Interviewer: The target is the protein component of ribonuclease P, from the Terrabacteria group: MNKQYRVKRNEDIEAILKKKDSYSNKYFVVYKKENHEANNFRYAISVGKKIGNAVIRNKVKRQLRSAIDSILLPTSKMDVFVVAKKSILDISYAEMVKQLIYMFNKLNIENKGAKL

The starting binder is a nanobody: QVQLVESGGGSVQAGGSLRLSCAASGNIDDDYQFGWFRQAPGKEREGVAALIRLADFAYYADSVKGRFTVSLDNAKNTVYLQMNSLKPEDTALYYCAAVRAGRGRNGLDPEDLDYWGQGTQVTVSA

Modelled complex:
């Protein structure tokens, strides 16, 4: 488990949100903040209680972590916050990865997706 | 098509507590985020607290951190602002506001909110 990519502190998430640099589609909202003081890419995930019960939410969190881990560039100095929408339950993992690449591109977040 | 109605304002001595309510109605869904704002006489409207409904995440202006708490009753579509340890400088007209999640939105920035309530007065005496 690669914990160096995880944002855990509420003040770090708040800083991302205050940058007003975000994009939303049917499946998630993605917020970003360039972090010139960081050594690597970092991210946080939120799956709200309205998405489903704890089993469903934990499955979605695990899928999102795997999807982000597959496309992130470790040396990118970016803090990213991904918030799931309920429609995420209607797509496959493969489609989730494609949709994340789309969102990263819309926000100019460097990623592996253009070469995958 | 979103309506917001604040209530719960009043007068209180410094150190006291108040809880404000914001009843949201109309075409509102889980994609909405909420903000509490305040405006003192002769000052600009300022963000106090924000709630991202999708993320179940709240954040606050530095001046109220540790004293104010925002919460949501999803069944009633009602947002609350619990205000503790009130100070005279908290005296203001308090507004609830909402916006649908989208590009470049910060719930503490009044320019980013689309729907506004009428406001409820909070007066804190020394």
């Amino acid at each position: 488990m690669n914990k160096q990519y995880r944002v855990k502190r509420n003040e770090d998430i708040e800083a991302i949100l205050k940058k007003k640099d975000s994009y939303s589609n049917k499946y998630f909202v993605v917020y970003k903040k360039e972090n010139h003081e960081a050594n690597n890419f970092r991210y946080a995930i939120s799956v709200g209680k309205k998405i489903g019960n704890a089993v469903i939410r934990n499955k979605v969190k695990r899928q999102l972590r795997s999807a982000i881990d597959s496309i992130l560039l470790p040396t990118s100095k970016m803090d990213v916050f991904v918030v799931a929408k309920k429609s995420i339950l209607d797509i496959s993992y493969a489609e989730m990865v494609k949709q994340l690449i789309y969102m990263f591109n819309k926000l100019n977040i460097e990623n592996k997706g253009a070469k995958l | 098509q979103v309506q917001l109605v604040e209530s719960g304002g009043g007068s209180v001595q410094a150190g006291g507590s108040l809880r404000l309510s914001c009843a949201a109605s109309g075409n509102i869904d889980d994609d909405y985020q909420f903000g509490w704002f305040r405006q003192a006489p002769g000052k600009e409207r300022e963000g106090v607290a924000a709630l991202i409904r999708l993320a179940d995440f709240a954040y606050y202006a530095d001046s109220v951190k540790g004293r104010f708490t925002v919460s949501l009753d999803n069944a009633k579509n009602t947002v609350y602002l619990q205000m503790n340890s009130l100070k005279p400088e908290d005296t203001a007209l308090y507004y609830c506001a909402a916006v649908r999640a989208g590009r470049g939105r910060n719930g503490l920035d009044p320019e980013d909110l689309d729907y506004w309530g009428q406001g409820t007065q909070v007066t804190v005496s020394a």

Where do they meet?

Designer: With each chain numbered sequentially, without antibody numbering, the binder's CDR2 lies against the target's helix from Asn10 to Lys18 and strand residues Ser46, Phe81 and Val83. CDR1 reaches target Lys50 and Lys85, and CDR3 meets target Lys20 and Ser22. All structures and outcomes here are computed, not measured.

Interviewer: The first trial is R103L with D109E. Binder Arg103 grazes target Ser22, and binder Asp109 forms a salt bridge with target Lys20. Does this leave binding unchanged?

Designer: No, predicted binding drops sharply, and no reliable pose emerges. Glutamate keeps the charge but reaches farther, which may not suit Lys20, though either mutation could be responsible.

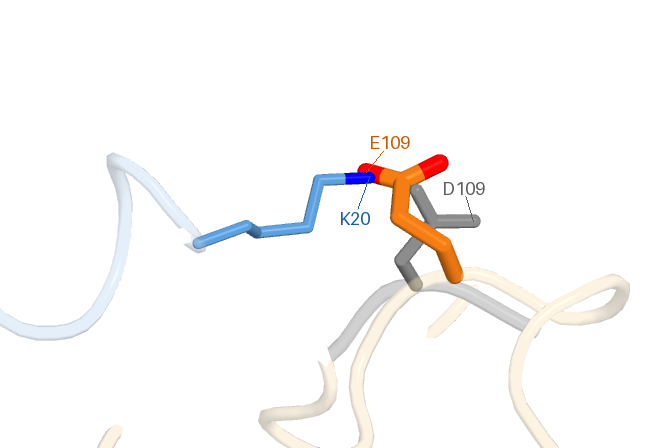
D109E beside target Lys20, with the old side chain gray, the new one orange and target residues blue. The close-ups each come from a single predicted structure, whose polar contacts are dashed; only those that persist from model to model count as bonds in the text.

Interviewer: Next come R53Q, G102D and D112N. Binder Arg53 sits near the like-charged target Lys50, binder Gly102's backbone hydrogen-bonds to target Ser22, and binder Asp112 pairs with target Lys20. How does this rank against the incumbent, our best design so far?

Designer: Far below it in the predictions, with no dependable placement. Asparagine cannot keep the salt bridge, and aspartate may crowd the space around the glycine.

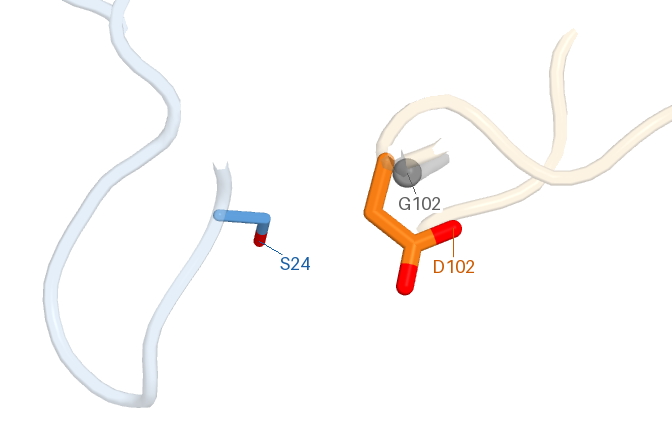
G102D with target Ser24.

Interviewer: Take D31S with R103L. Binder Asp31 lies against target Lys85 in a salt bridge, while binder Arg103 brushes target Ser22. A weaker or stronger partner?

Designer: Much weaker, the model suggests, and its position is uncertain. Serine gives up the charge pairing, but R103L now features in both this setback and the first, so the cause is unclear.

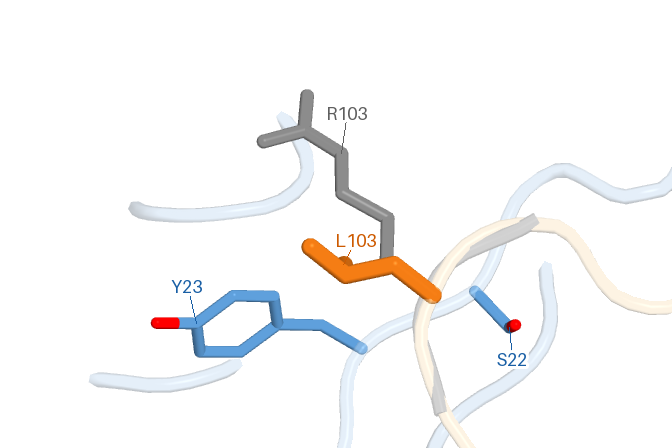
R103L with target Ser22 and Tyr23.

Interviewer: Now I52F, F57M and A101F. Binder Ile52 rests on target Leu17, binder Phe57 on target Asn10, Ile13 and Leu17, and binder Ala101 just reaches target Ser24 and Val29. Does binding rise?

Designer: No, it is predicted to fall steeply, without a settled pose. The new residues are all hydrophobic, so I suspect shape: added rings may not fit, and methionine lacks phenylalanine's flat face.

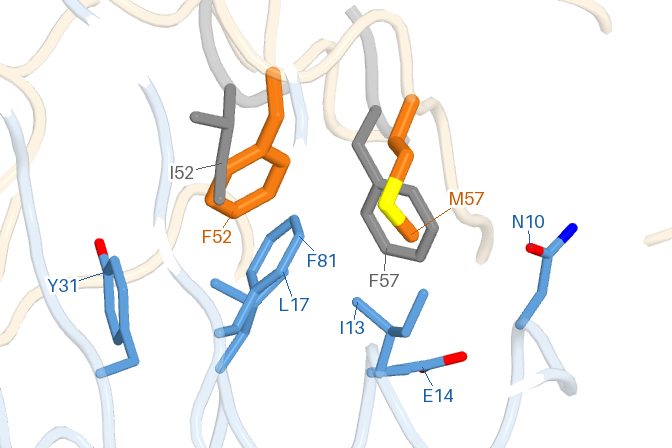
F57M and I52F with target Asn10, Ile13, Glu14, Leu17, Tyr31 and Phe81.

Interviewer: Consider A55Y with F57Y. Binder Ala55 nestles against target Phe81 and Val83, its backbone hydrogen-bonded to target Ser46, while binder Phe57 covers the helix. Would they improve the binder?

Designer: Probably not; it looks far worse, and cannot be placed with confidence. Tyrosine may be too large for the alanine's niche.

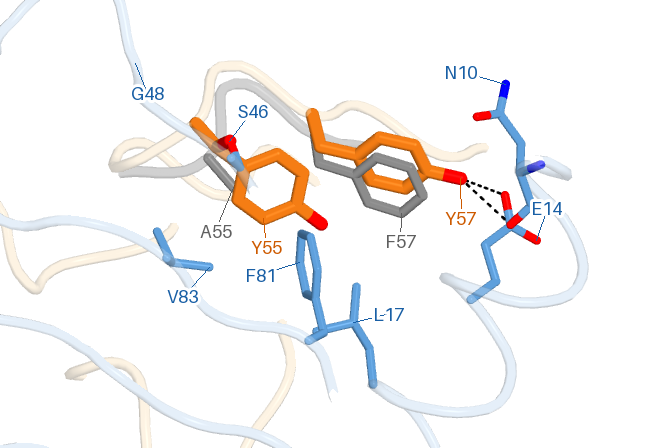
A55Y and F57Y with target Asn10, Leu17, Ser46, Phe81 and Val83.

Interviewer: What about D31Y, Q33N and A55L? Binder Asp31 pairs with target Lys85, binder Gln33 skims target Tyr31, and binder Ala55 occupies that niche. Could these weaken the interaction?

Designer: Yes, a large loss is expected, with no trustworthy pose. Again an acid disappears and position 55 grows, and either might explain it.

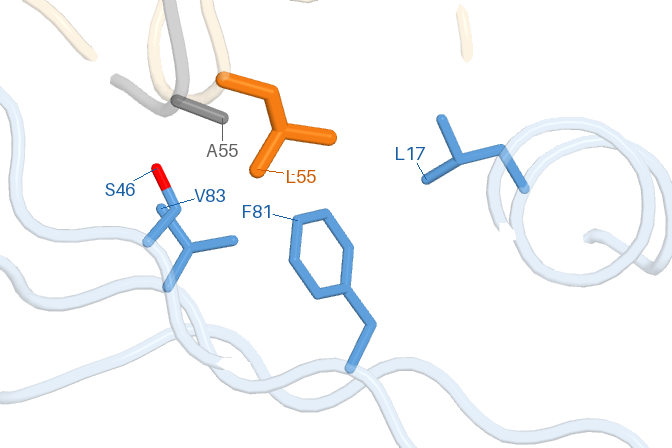
A55L with target Leu17, Ser46, Phe81 and Val83.

Interviewer: Then Y59N with A101M. Binder Tyr59 lies across target Glu14, Leu17 and Lys18, and binder Ala101 lightly touches target Ser24 and Val29. Does binding stay the same?

Designer: No, computed binding goes far down, and the arrangement is unresolved. Asparagine probably cannot cover the helix as an aromatic ring does, although the methionine may contribute.

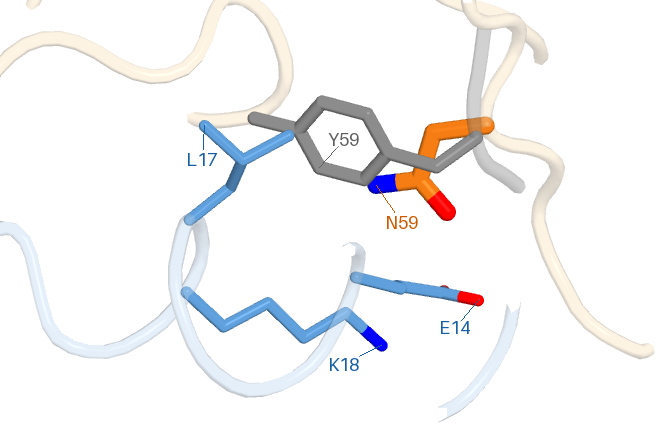
Y59N with target Glu14, Leu17 and Lys18.

Interviewer: Next is R53Q with R100Y. Binder Arg53 faces target Lys50, and binder Arg100 has no lasting target contact. Where does this rank?

Designer: Above the incumbent in predicted binding, so both mutations carry forward. Binder Gln53 and framework Asn74 now hydrogen-bond to Lys50, and binder Tyr100 grazes target Lys85. Binder Gly104 gains a backbone-to-backbone hydrogen bond with target Ser22. Shedding positive charge near lysines plausibly helps, but neither mutation is isolated, and R53Q fares badly in its earlier combination.

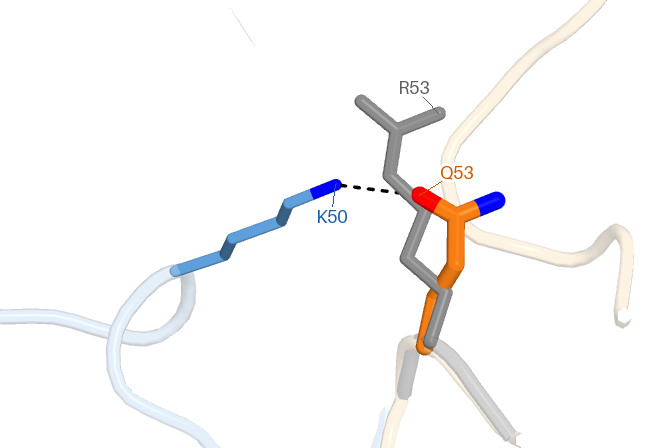
R53Q with target Lys50.

Interviewer: On that incumbent, take R103Y with D109E. Binder Arg103 brushes target Ser22, and binder Asp109 lies against target Lys20 in a salt bridge. Stronger or weaker?

Designer: Much weaker, by prediction. Binder Glu109 still touches Lys20 but loses the bridge, and binder Tyr103 settles on target Asn25. Binder Gly104 loses its bonds to Ser22, and binder Asn106 leaves target Lys18. Despite new hydrogen bonds to target Tyr31 and Ser24, CDR3 seems displaced from its anchors.

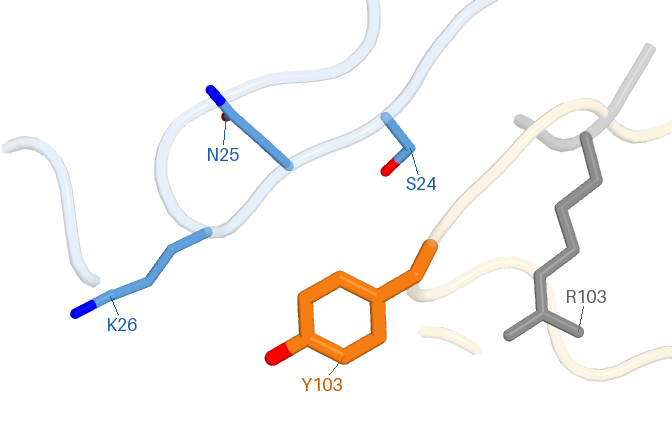
R103Y with target Ser24, Asn25 and Lys26, the old binder laid onto the new pose.

Interviewer: Now D30S with D56Y. Binder Asp30 forms a salt bridge with target Lys50, and binder Asp56 hydrogen-bonds to target Lys49's backbone. Does binding rise?

Designer: No, it falls heavily in the model. Binder Ser30 merely touches Lys50, binder Tyr56 rests on target Gly48 and Lys49, and binder Gly104 loses its backbone-to-backbone bond. Packing apparently cannot replace two acids beside these lysines.

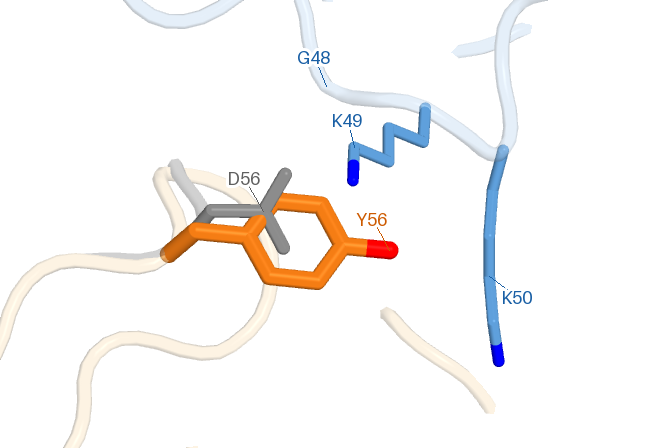
D56Y with target Gly48, Lys49 and Lys50.

Interviewer: Consider Y32L, A55P and V99R. Binder Tyr32 and Val99 make no persistent target contact, while binder Ala55 bonds through its backbone to target Ser46. Would this make a better binder?

Designer: Probably not; the prediction is far worse and gives no reliable pose. Proline restricts the backbone and lacks an amide hydrogen, which could disrupt that bond. The other mutations might disturb the binder's own loops.

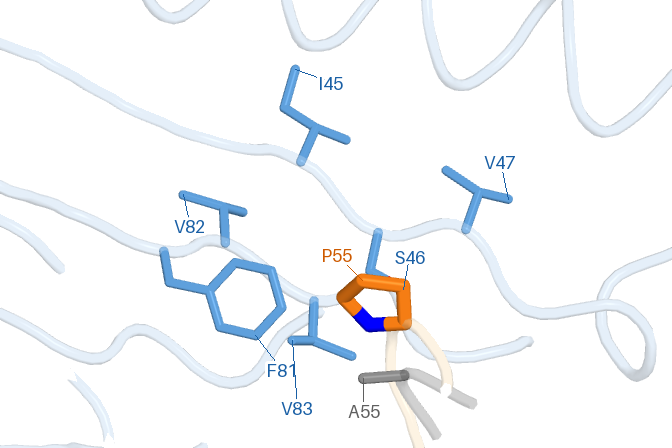
A55P with target Ser46, Phe81 and Val83, the variant laid onto the earlier design's pose.

Interviewer: Then D30L with Y59L. Binder Asp30 pairs with target Lys50, and binder Tyr59 spans target Glu14, Leu17 and Lys18. Could the interaction weaken?

Designer: Yes, it is expected to weaken greatly. Binder Leu30 touches Lys50 without a charge to offer, and binder Leu59 keeps Glu14 and Leu17 but misses Lys18. Binder Gly104's backbone-to-backbone bond also goes. Leucine may be too short to replace the ring.

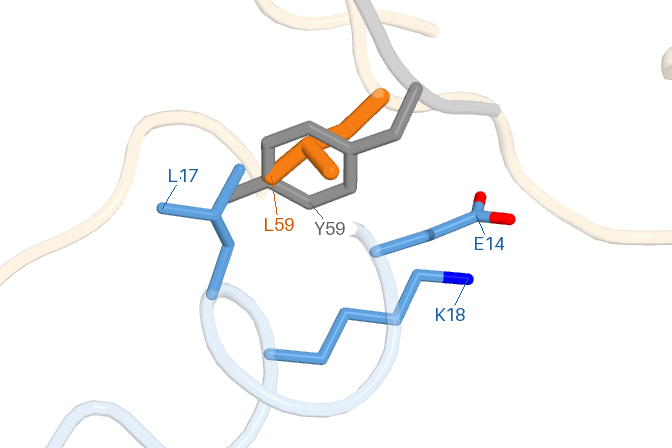
Y59L with target Glu14, Leu17 and Lys18.

Interviewer: Take Q53V with A55P. Binder Gln53 hydrogen-bonds to target Lys50, and binder Ala55 sits by target Ser46, Phe81 and Val83. Is binding unchanged?

Designer: No, predicted binding plunges, leaving the placement uncertain. Valine cannot make the side-chain hydrogen bond, but I suspect the proline more, since every variant replacing Ala55 fares badly.

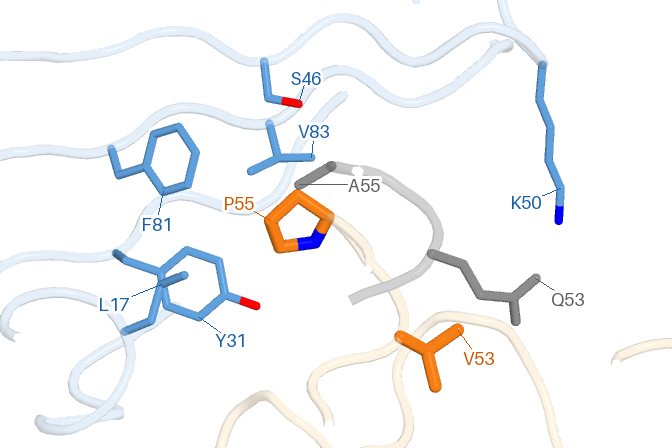
A55P and Q53V with target Ser46, Lys50, Phe81 and Val83.

Interviewer: Next are Y59V, R103T and L108Q. Binder Tyr59 covers the helix, binder Arg103 grazes target Ser22, and binder Leu108 just reaches target Lys18. How do they rank?

Designer: Far below the incumbent, with no convincing modelled pose. Valine is another smaller substitute for Tyr59, so lost helix coverage is plausible, though not isolated.

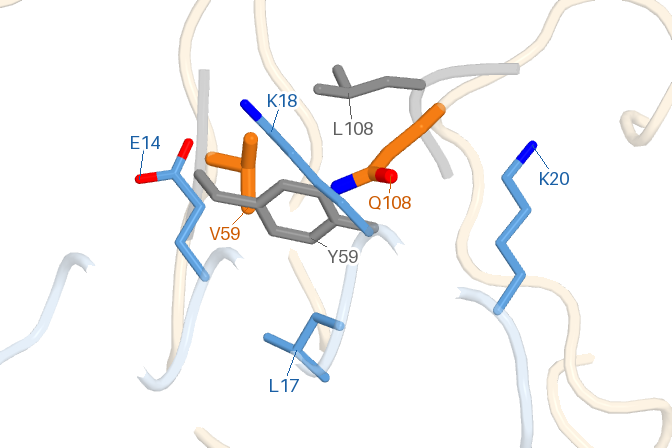
Y59V and L108Q with target Glu14, Leu17, Lys18 and Lys20.

Interviewer: Now L54M, G102L and G104Y. Binder Leu54 leans on target Lys85, binder Gly102 skims target Ser22, Ser24, Val29 and Tyr31, and binder Gly104 bonds to Ser22. A weaker or stronger partner?

Designer: Far weaker, the predictions suggest, and no clear pose forms. The glycines probably let CDR3 hug the strand, which bulky side chains would prevent.

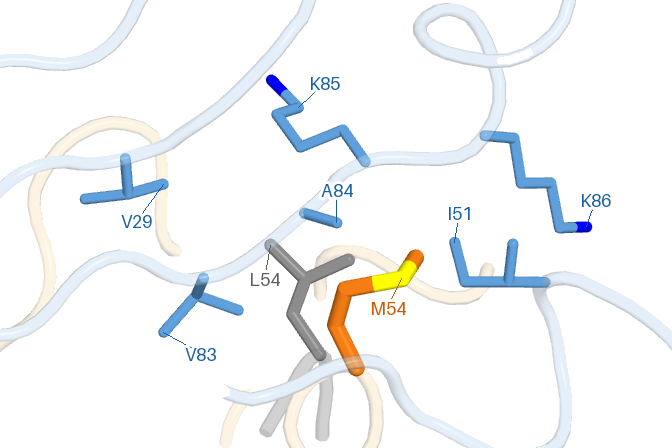
L54M with target Val29, Val83, Ala84 and Lys85.

Interviewer: Consider Q33M, Q53I and A58S. Binder Gln33 brushes target Tyr31, binder Gln53 hydrogen-bonds to target Lys50, and binder Ala58 has no regular target contact. Does binding rise?

Designer: No, the computed fall is large. Binder Ile53 rests on Lys50, while Met33 and Ser58 make no lasting contact. Binder Leu54 gains target Val83, but binder Asp31 packs less against target Lys85, and binder Gly104 loses its backbone-to-backbone bond. These shifts do not clearly explain so large a drop.

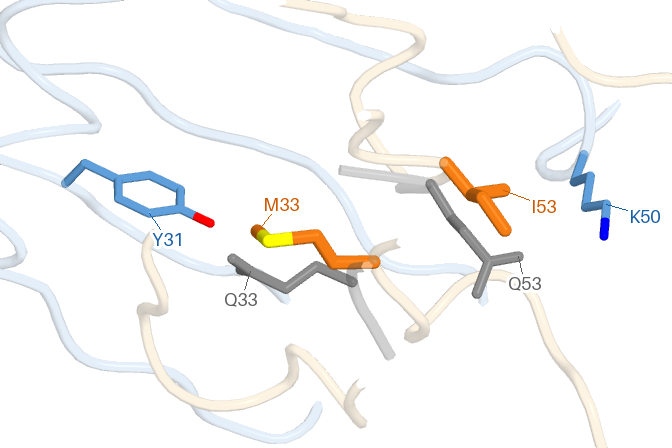
Q53I and Q33M with target Tyr31 and Lys50.

Interviewer: Then Y59N, G102V and D109T. Binder Tyr59 lies on the helix, binder Gly102 skims the strands, and binder Asp109 pairs with target Lys20. Would these help?

Designer: Probably not; the variant looks far worse, with no dependable pose. It sacrifices a ring, a glycine and a salt bridge together, and any of those might matter.

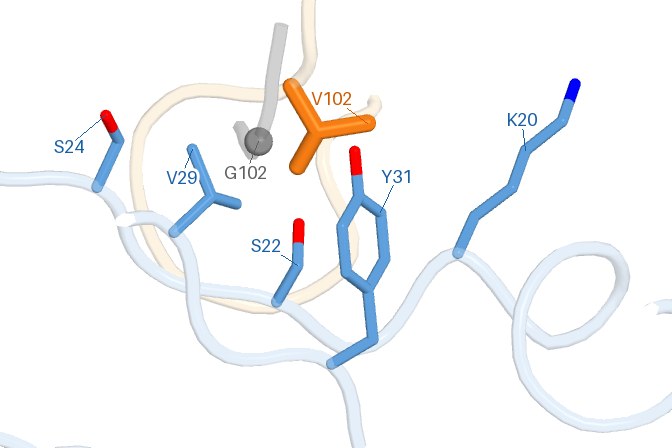
G102V with target Lys20, Ser22, Ser24, Val29 and Tyr31.

Interviewer: Take D31E, Q53I and R103Y. Binder Asp31 pairs with target Lys85, binder Gln53 bonds to target Lys50, and binder Arg103 grazes target Ser22. Could they weaken the interaction?

Designer: Unlikely; they are predicted to strengthen it, and become part of the incumbent. Binder Glu31 keeps the salt bridge, binder Tyr103 lies on target Ser24 and Val29, and binder Leu54 gains target Val83. Binder Ile53 has no steady contact, and binder Asp30's bridge and Gly104's backbone-to-backbone bond disappear. The new packing may outweigh those losses. Q53I and R103Y each appear in poor variants too, so the credit goes to the combination.

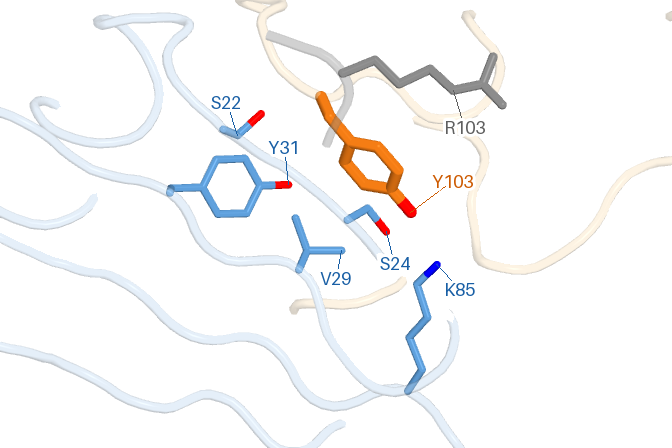
R103Y with target Ser22, Ser24, Val29, Tyr31 and Lys85.

Interviewer: Which design is best overall?

Designer: That one, carrying D31E, R53I, R100Y and R103Y relative to the start. Its predicted binding is far better than the starting design's, and its modelled interface is confident: QVQLVESGGGSVQAGGSLRLSCAASGNIDDEYQFGWFRQAPGKEREGVAALIILADFAYYADSVKGRFTVSLDNAKNTVYLQMNSLKPEDTALYYCAAVYAGYGRNGLDPEDLDYWGQGTQVTVSA

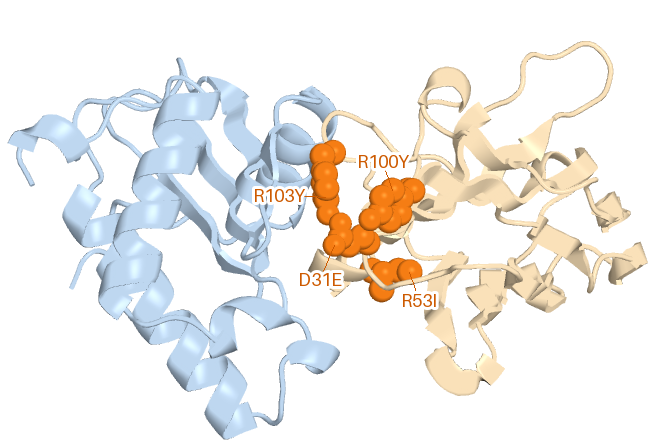
The final complex, with the target pale blue, the binder pale orange and side chains that differ from the start as orange spheres.

Interviewer: What does this target want from a binder?

Designer: The predictions favor a close-fitting CDR2: Ile52, Phe57 and Tyr59 on the helix around target Leu17, Leu54 on target Val83, and a small Ala55 by target Ser46 and Phe81. They favor acids facing lysines, with binder Glu31 at target Lys85 and binder Asp109 and Asp112 at target Lys20, plus a neutral residue at binder position 53. In CDR3, they favor glycines at 102 and 104, and tyrosine at 103 when it can lie on target Ser24 and Val29.

They disfavor bulk or proline at binder position 55, smaller residues at 59, replacing Asp109, and neutralizing the acids at 30, 31 or 56. Every trial combines mutations, so each single-position preference remains an inference.